Student: The target is the co-chaperonin GroES 1 from Rhodopirellula baltica. The site takes in its N-terminal stretch and nearby strands and loops.

The target sequence is: MATAKKINLRPLDDRVVVQPSEAEETTAGGIVLPDSAKEKPQRGTVVAVGPGKLLDSGNRGELSVSVGDVVIYGKYGGSEIEVDGHEMKILRESDILAKIG

The starting nanobody is: EVQLVESGGGLVQAGGSLRLSCAASGFTSSNAIDGWYRQAPGKQRVVVASIDAGGGTIYANSVKGRFTISRDNAKNTVYLQMNSLKPEDTAVYYCARLDAEGNGLYTSWGQGTQVTVSS

Co-folded model of the target and the binder:
Amino acid sequence: MATAKKINLRPLDDRVVVQPSEAEETTAGGIVLPDSAKEKPQRGTVVAVGPGKLLDSGNRGELSVSVGDVVIYGKYGGSEIEVDGHEMKILRESDILAKIG
Amino acid sequence: EVQLVESGGGLVQAGGSLRLSCAASGFTSSNAIDGWYRQAPGKQRVVVASIDAGGGTIYANSVKGRFTISRDNAKNTVYLQMNSLKPEDTAVYYCARLDAEGNGLYTSWGQGTQVTVSS
């Protein structure tokens, strides 16, 4: 009764599911970001990725991020979803600004 | 298939401590998110703590400072150290593993272990 494996979701195309970091308070040193970054970026870990965008060739474009990557994304990018009580974001690849590490 | 087995539950007095263990067997990836959940009688199951592949942790506000989640990758085991227990912590505690397989995100659940905190 307790060992069931259940599908939660399958991200489509270039969608990426990210678990946000709880401790996003680290603007180290208190340095104010430039005006062009009025929207504070968020950090999170990629927990699932889609198969990639379907291209004109019929092939799929390889995503630039993989499960396990730590990424930076815009605060208002993507949609909030809940997976087993965890708040997560479902983003498009274009919403991801950078990988860390 | 992944199997998760919880242990360490029991009856404890308020202010006491328990350590829950969740042993995983079967296939597992290095990128899984492990979590502890609890369900009190008549209530919905809620997340208590989680730990991601990189070791990042998240806690419910009600347990911050009292509970600590940790993971021993060599033993494929996730722990929940519960200190300063309160009667409100009484619940069945479940471990769960969220893991990607192909282009899907899957959850595996354990059977649960009862924790009872007496006043």

How should I read the comparisons?

Tutor: The structures, and whether a replacement strengthens, weakens or preserves binding, are all computed rather than measured. Each candidate changes one binder residue in the current lead, the best design so far. Numbering runs sequentially along each chain, without an antibody scheme.

Student: Take threonine 107 to valine, in CDR3. The threonine pairs its backbone with target Lys6 and hydrogen-bonds to Asn8 and Asp84. True or false: this candidate and the starting design are predicted to bind about equally?

Tutor: False; it is predicted to bind worse, and its placement becomes uncertain. Valine has nearly the same shape but no hydroxyl, so the polar bonds probably matter.

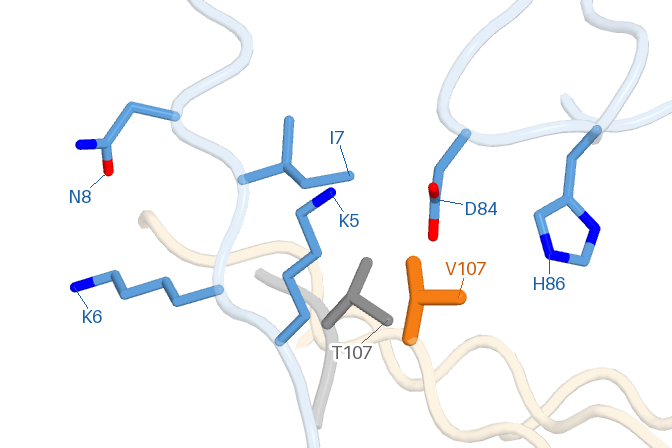
Threonine 107 to valine, with the old side chain gray, the new one orange, and target residues including Lys6, Asn8 and Asp84 blue. Throughout, dashed lines are the polar contacts of just the one model drawn; the description keeps to bonds found in a majority of the models.

Student: Binder Tyr106 lies against target Lys5, Lys6 and Ile7. Is predicted binding worse or better with tyrosine 106 to isoleucine?

Tutor: Far worse, with no reliable binding arrangement. A short, branched side chain probably cannot cover this strand as a broad ring does.

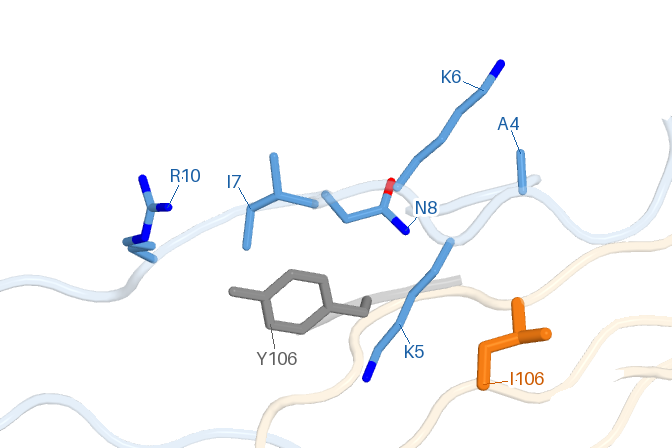
Tyrosine 106 to isoleucine, overlaid on the current lead's pose beside target Lys5, Lys6 and Ile7.

Student: Binder Gly104 only grazes target Ile7, Leu9 and Arg10. Is glycine 104 to proline predicted to give the better binder?

Tutor: No, a much worse one, whose position is unresolved. Proline adds bulk and restricts the backbone, either of which could distort CDR3.

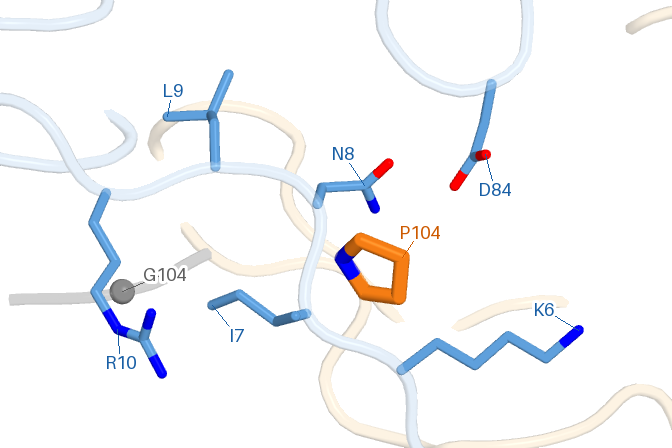
Glycine 104 to proline, overlaid on the current lead's pose near target Ile7, Leu9 and Arg10.

Student: Threonine 107 to aspartate changes the residue bonded to target Lys6, Asn8 and Asp84. Is this candidate expected to bind more tightly than the current lead?

Tutor: No, predicted binding is far weaker, and no dependable complex emerges. Aspartate cannot donate a hydrogen bond as the hydroxyl can, and it likely repels target Asp84.

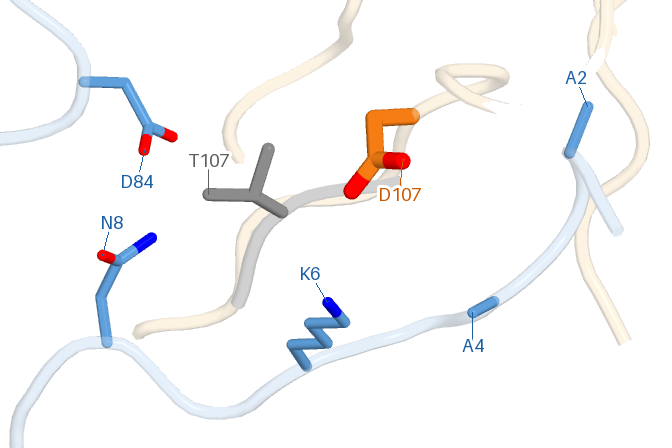
Threonine 107 to aspartate, superimposed on the current lead near target Lys6, Asn8 and Asp84.

Student: Tyrosine 106 to proline removes the aromatic ring from target Lys5, Lys6 and Ile7. Suppose I claim that predicted binding stays about the same.

Tutor: That is false; it falls steeply, and the binder cannot be placed with confidence. Besides losing the ring, proline may disturb the backbone pairing on either side.

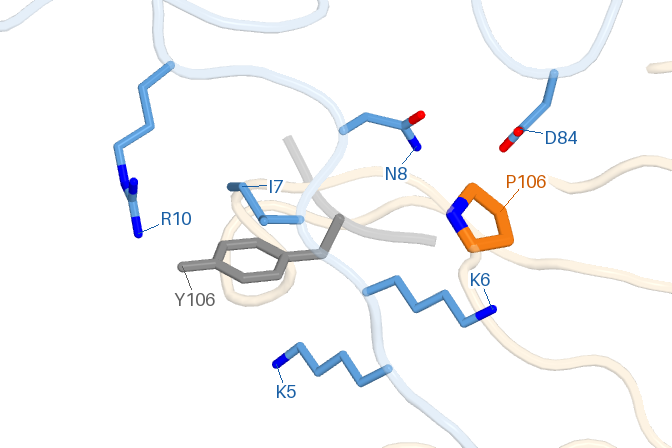
Tyrosine 106 to proline, superimposed on the current lead along target Lys5 through Asn8.

Student: With tyrosine 106 to arginine, against those same target residues, is modelled binding worse or better?

Tutor: Much worse, again without a trustworthy pose. Arginine is long but lacks the aromatic face, and its positive charge probably sits poorly beside the target's lysines.

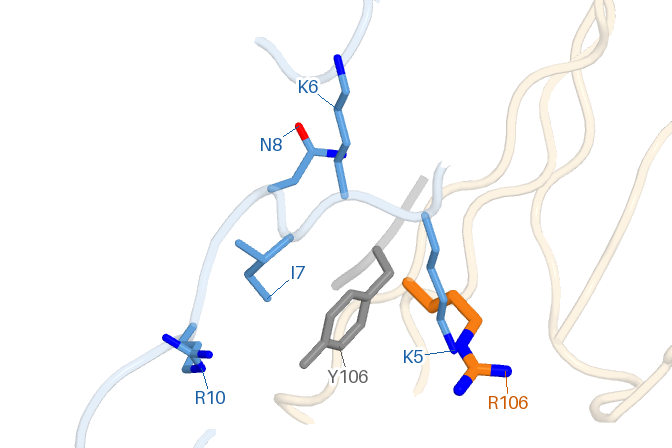
Tyrosine 106 to arginine, laid onto the current lead's pose near target Lys5, Lys6 and Ile7.

Student: In CDR1, Asn31 rests on target Val67 and Gly68. Does asparagine 31 to aspartate make the better predicted binder?

Tutor: No, a far worse one, with no settled placement. The shape hardly changes, so the likely cost is holding a charge against an uncharged patch, partly away from water.

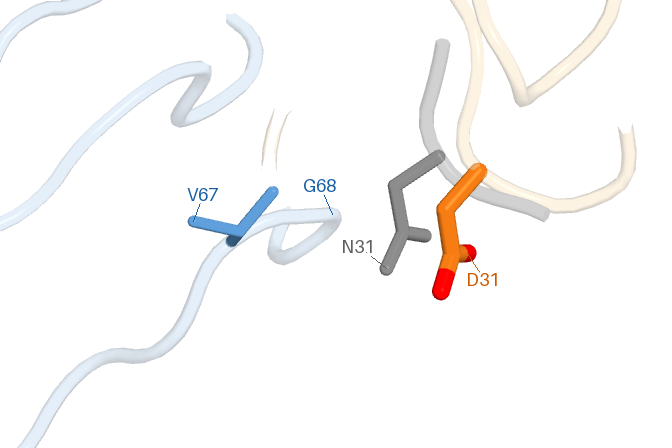
Asparagine 31 to aspartate, laid onto the current lead's pose beside target Val67 and Gly68.

Student: In CDR2, Gly54 has no steady contact with the target. Does glycine 54 to arginine tighten predicted binding?

Tutor: Yes, and this candidate becomes the current lead. The arginine reaches target Val70, although binder Ile33 loses contact with target Val47. The long side chain seems to extend the interface to a surface glycine cannot reach.

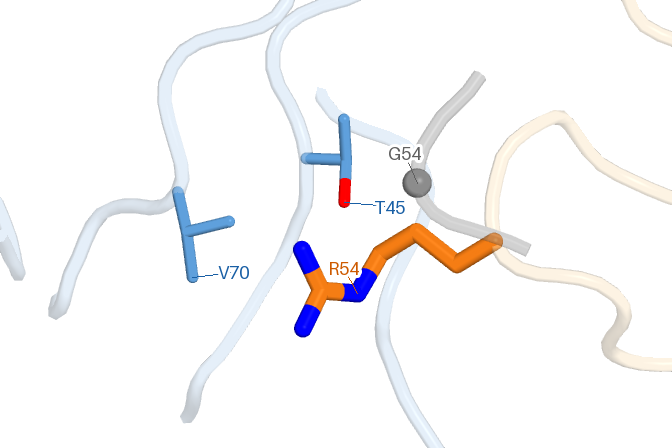
Glycine 54 to arginine, with target Thr45 and Val70.

Student: Binder Asn103 hydrogen-bonds to the backbone of target Val49 and Gly50 and leans on Gly50 and Pro51. True or false: asparagine 103 to tyrosine leaves predicted binding about equal?

Tutor: False; it is predicted to bind better, and the replacement joins Arg54 in the current lead. The hydrogen bonds go, and the tyrosine lies across target Val49, Gly50 and Pro51. Aromatic rings often stack well on proline and exposed backbone, which may outweigh the loss.

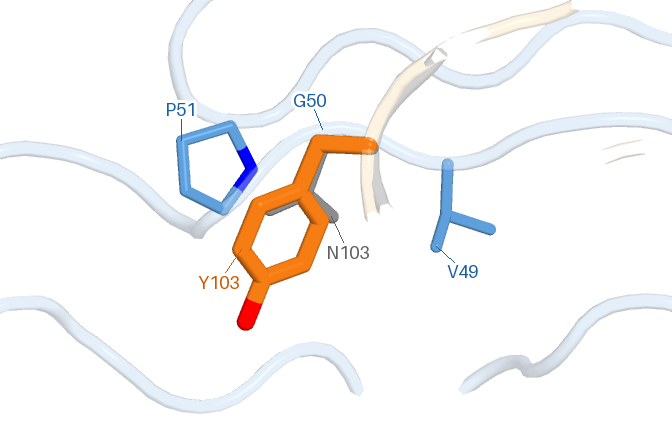
Asparagine 103 to tyrosine, with target Val49, Gly50 and Pro51.

Student: Ala32 in CDR1 makes no lasting target contact. Is computed binding worse or better with alanine 32 to tyrosine?

Tutor: Better, so it is carried forward too. The tyrosine makes no steady contact either, but binder Ala100 gains one with target Ala48, and binder Leu105 with target Val47. It may help position CDR3, though the contacts do not establish that.

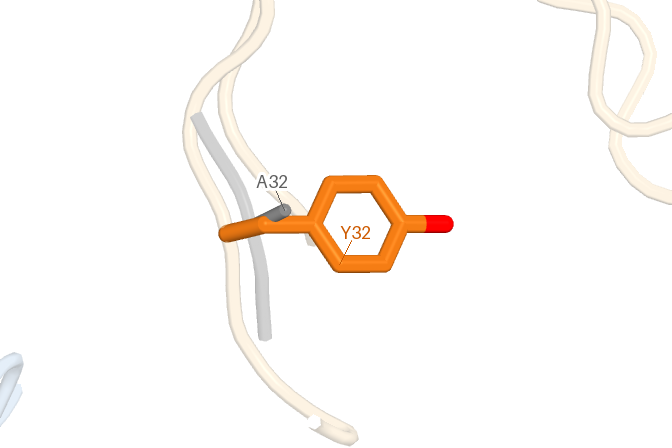
Alanine 32 to tyrosine, with no target residue close enough to be drawn.

Student: Binder Leu105 pairs its backbone with target Asn8 and Leu9, and nestles among Leu9, Val47, Ala48 and Val83. Is leucine 105 to isoleucine predicted to be better?

Tutor: No, worse. The backbone pairing survives, and isoleucine gains packing against target Asn8 and Val17 but loses Val83. Branching nearer the backbone probably fits this hydrophobic pocket less well.

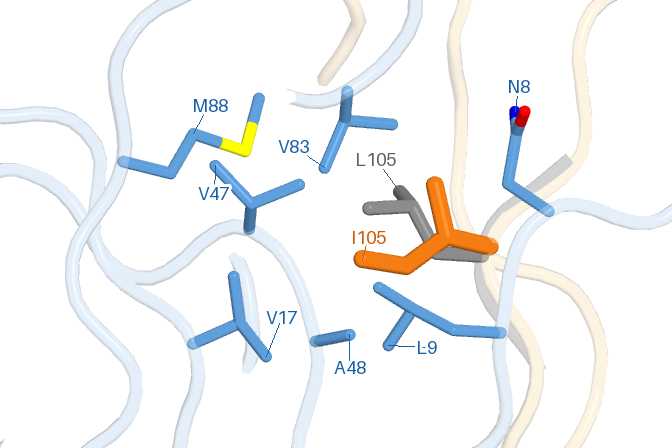
Leucine 105 to isoleucine, among target Leu9, Val17, Val47, Ala48 and Val83.

Student: Binder Thr107 still bonds to target Lys6, Asn8 and Asp84. With threonine 107 to glutamate, is binding expected to be tighter than the current lead's?

Tutor: No, it is expected to be far weaker, and the binding geometry is uncertain. As with aspartate, losing the hydroxyl and bringing a negative charge near target Asp84 are the likely problems.

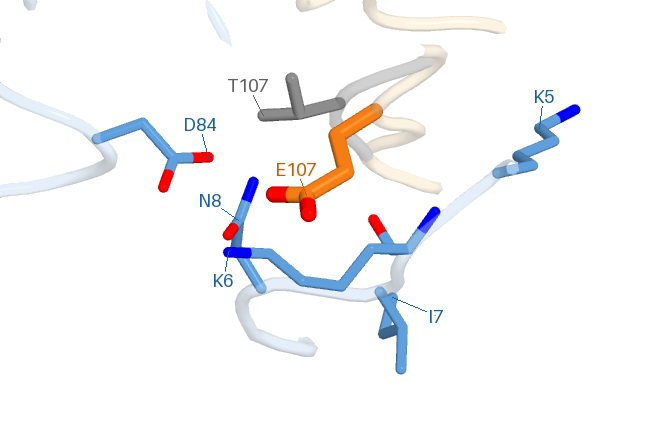
Threonine 107 to glutamate, overlaid on the current lead's pose near target Lys6, Asn8 and Asp84.

Student: Binder Glu101 forms a salt bridge with target Lys5. My claim is that glutamate 101 to threonine roughly preserves predicted binding. True or false?

Tutor: False; it is predicted to bind much worse. Threonine hydrogen-bonds to target Lys5, and binder Asp99 takes over the salt bridge. Binder Arg54 and Tyr103 pick up target Val70 and Val49, respectively, but binder Ala100 loses target Ala48, and binder Leu105 loses Val47 and Ala48. Glutamate may therefore hold CDR3 where it can fill the pocket.

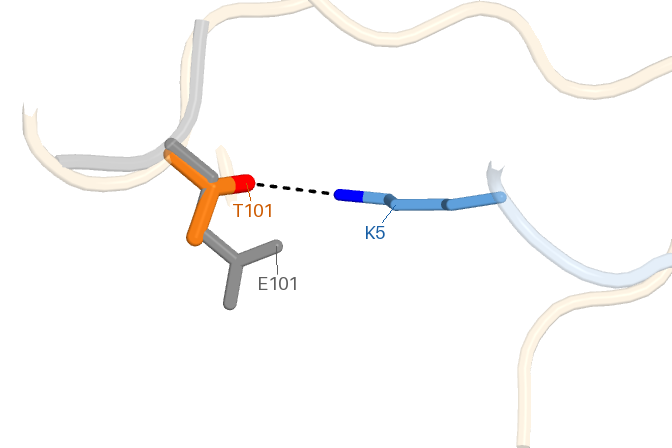
Glutamate 101 to threonine, with target Lys5.

Student: What about glycine 104 to glutamine, where the glycine just brushes target Ile7, Leu9 and Arg10? Is the prediction worse or better?

Tutor: Far worse, with no credible placement. Since flexible glutamine fares like rigid proline, this position probably needs glycine's small size or its unusual backbone angles.

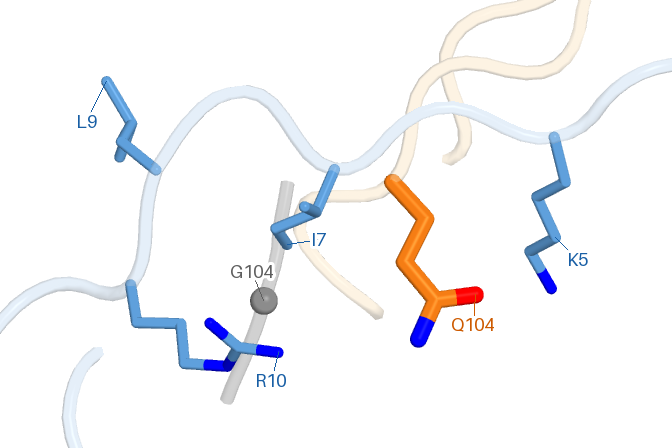
Glycine 104 to glutamine, superimposed on the current lead near target Ile7, Leu9 and Arg10.

Student: Binder Gly102 has only a glancing contact with target Val49. Is glycine 102 to isoleucine predicted to improve on the current lead?

Tutor: No, it is predicted to be much worse, and there is no reliable pose to read contacts from. A bulky, branched residue may keep the loop from turning as it needs to.

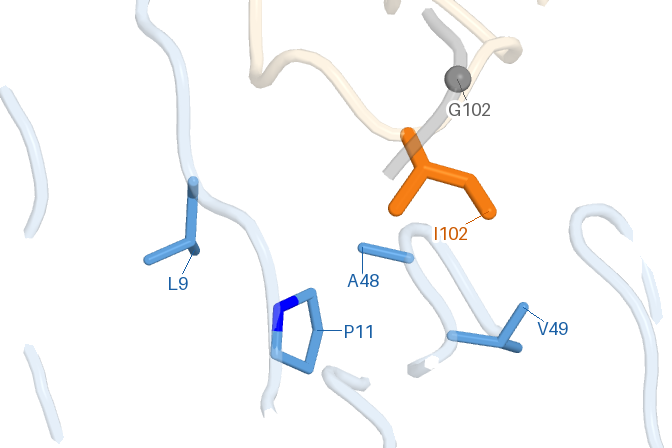
Glycine 102 to isoleucine, laid onto the current lead's pose near target Leu9, Pro11, Ala48 and Val49.

Student: Consider threonine 107 to valine in the current lead, where the threonine's target partners remain Lys6, Asn8 and Asp84. Is modelled binding tighter in this setting?

Tutor: No, far weaker, with no well-defined complex. The gains elsewhere apparently cannot make up for the missing hydroxyl.

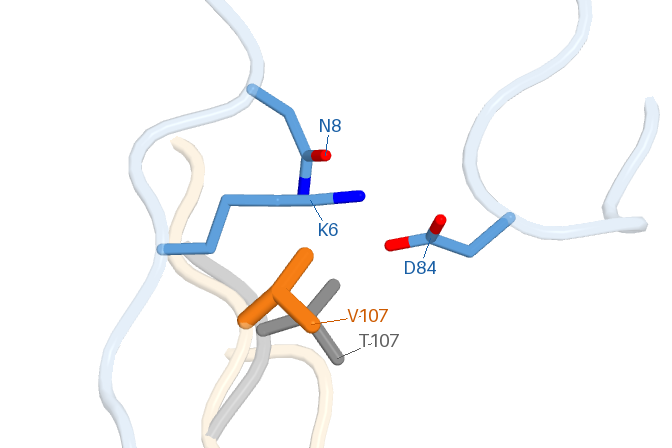
Threonine 107 to valine, with target Lys6, Asn8 and Asp84.

Student: Leucine 105 to methionine changes the side chain among target Leu9, Val47, Ala48 and Val83. Is it true that this candidate and the current lead are predicted to bind about equally?

Tutor: No, the candidate is predicted to bind worse. Methionine keeps those contacts and the backbone pairing, and adds target Val17 and Met88, so contacts alone do not explain the result. Holding its more flexible chain still may carry a cost.

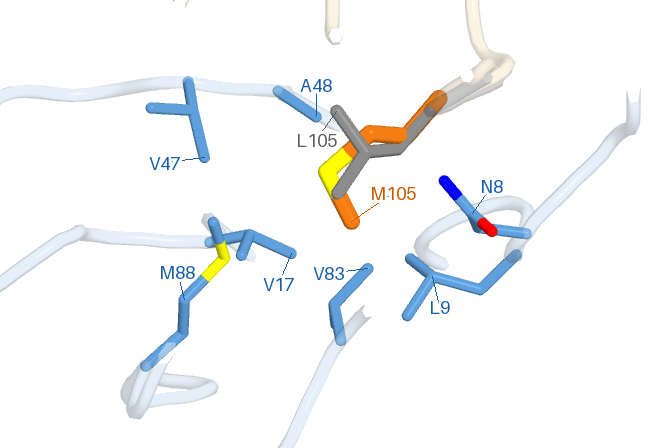
Leucine 105 to methionine, among target Leu9, Val17, Val47, Ala48, Val83 and Met88.

Student: Which design comes out best overall?

Tutor: The one combining glycine 54 to arginine, asparagine 103 to tyrosine and alanine 32 to tyrosine. It is predicted to bind far better than the start, with a confidently modelled interface. In this complex, its Arg54 hydrogen-bonds to target Thr45, and its Tyr103 covers target Gly50 and Pro51.

Its sequence is: EVQLVESGGGLVQAGGSLRLSCAASGFTSSNYIDGWYRQAPGKQRVVVASIDARGGTIYANSVKGRFTISRDNAKNTVYLQMNSLKPEDTAVYYCARLDAEGYGLYTSWGQGTQVTVSS

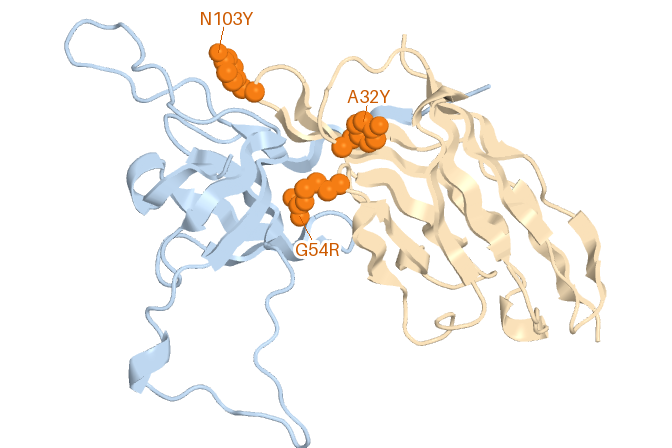
The whole final complex, with the target pale blue, the binder pale orange, and side chains that differ from the start as orange spheres.

Student: So what does this target want from a binder?

Tutor: The predictions favor a binder that pairs backbones with the target's N-terminal strand, here through binder Leu105, Thr107 and Trp109. Along CDR3, they favor glutamate at 101 for target Lys5, tyrosine at 103 over target Gly50 and Pro51, leucine at 105 in the hydrophobic pocket, tyrosine at 106 along the strand, and threonine's hydroxyl at 107 for target Asn8 and Asp84. Around that core, they prefer neutral asparagine at binder position 31, a far-reaching arginine at 54, and tyrosine at 32, whose benefit appears indirect.

They disfavor negative charge at binder positions 31 and 107, valine at 107, loss of the ring at 106, threonine at 101, and even similar hydrophobic residues at 105. They also favor keeping binder Gly102 and Gly104, although both scarcely meet the target.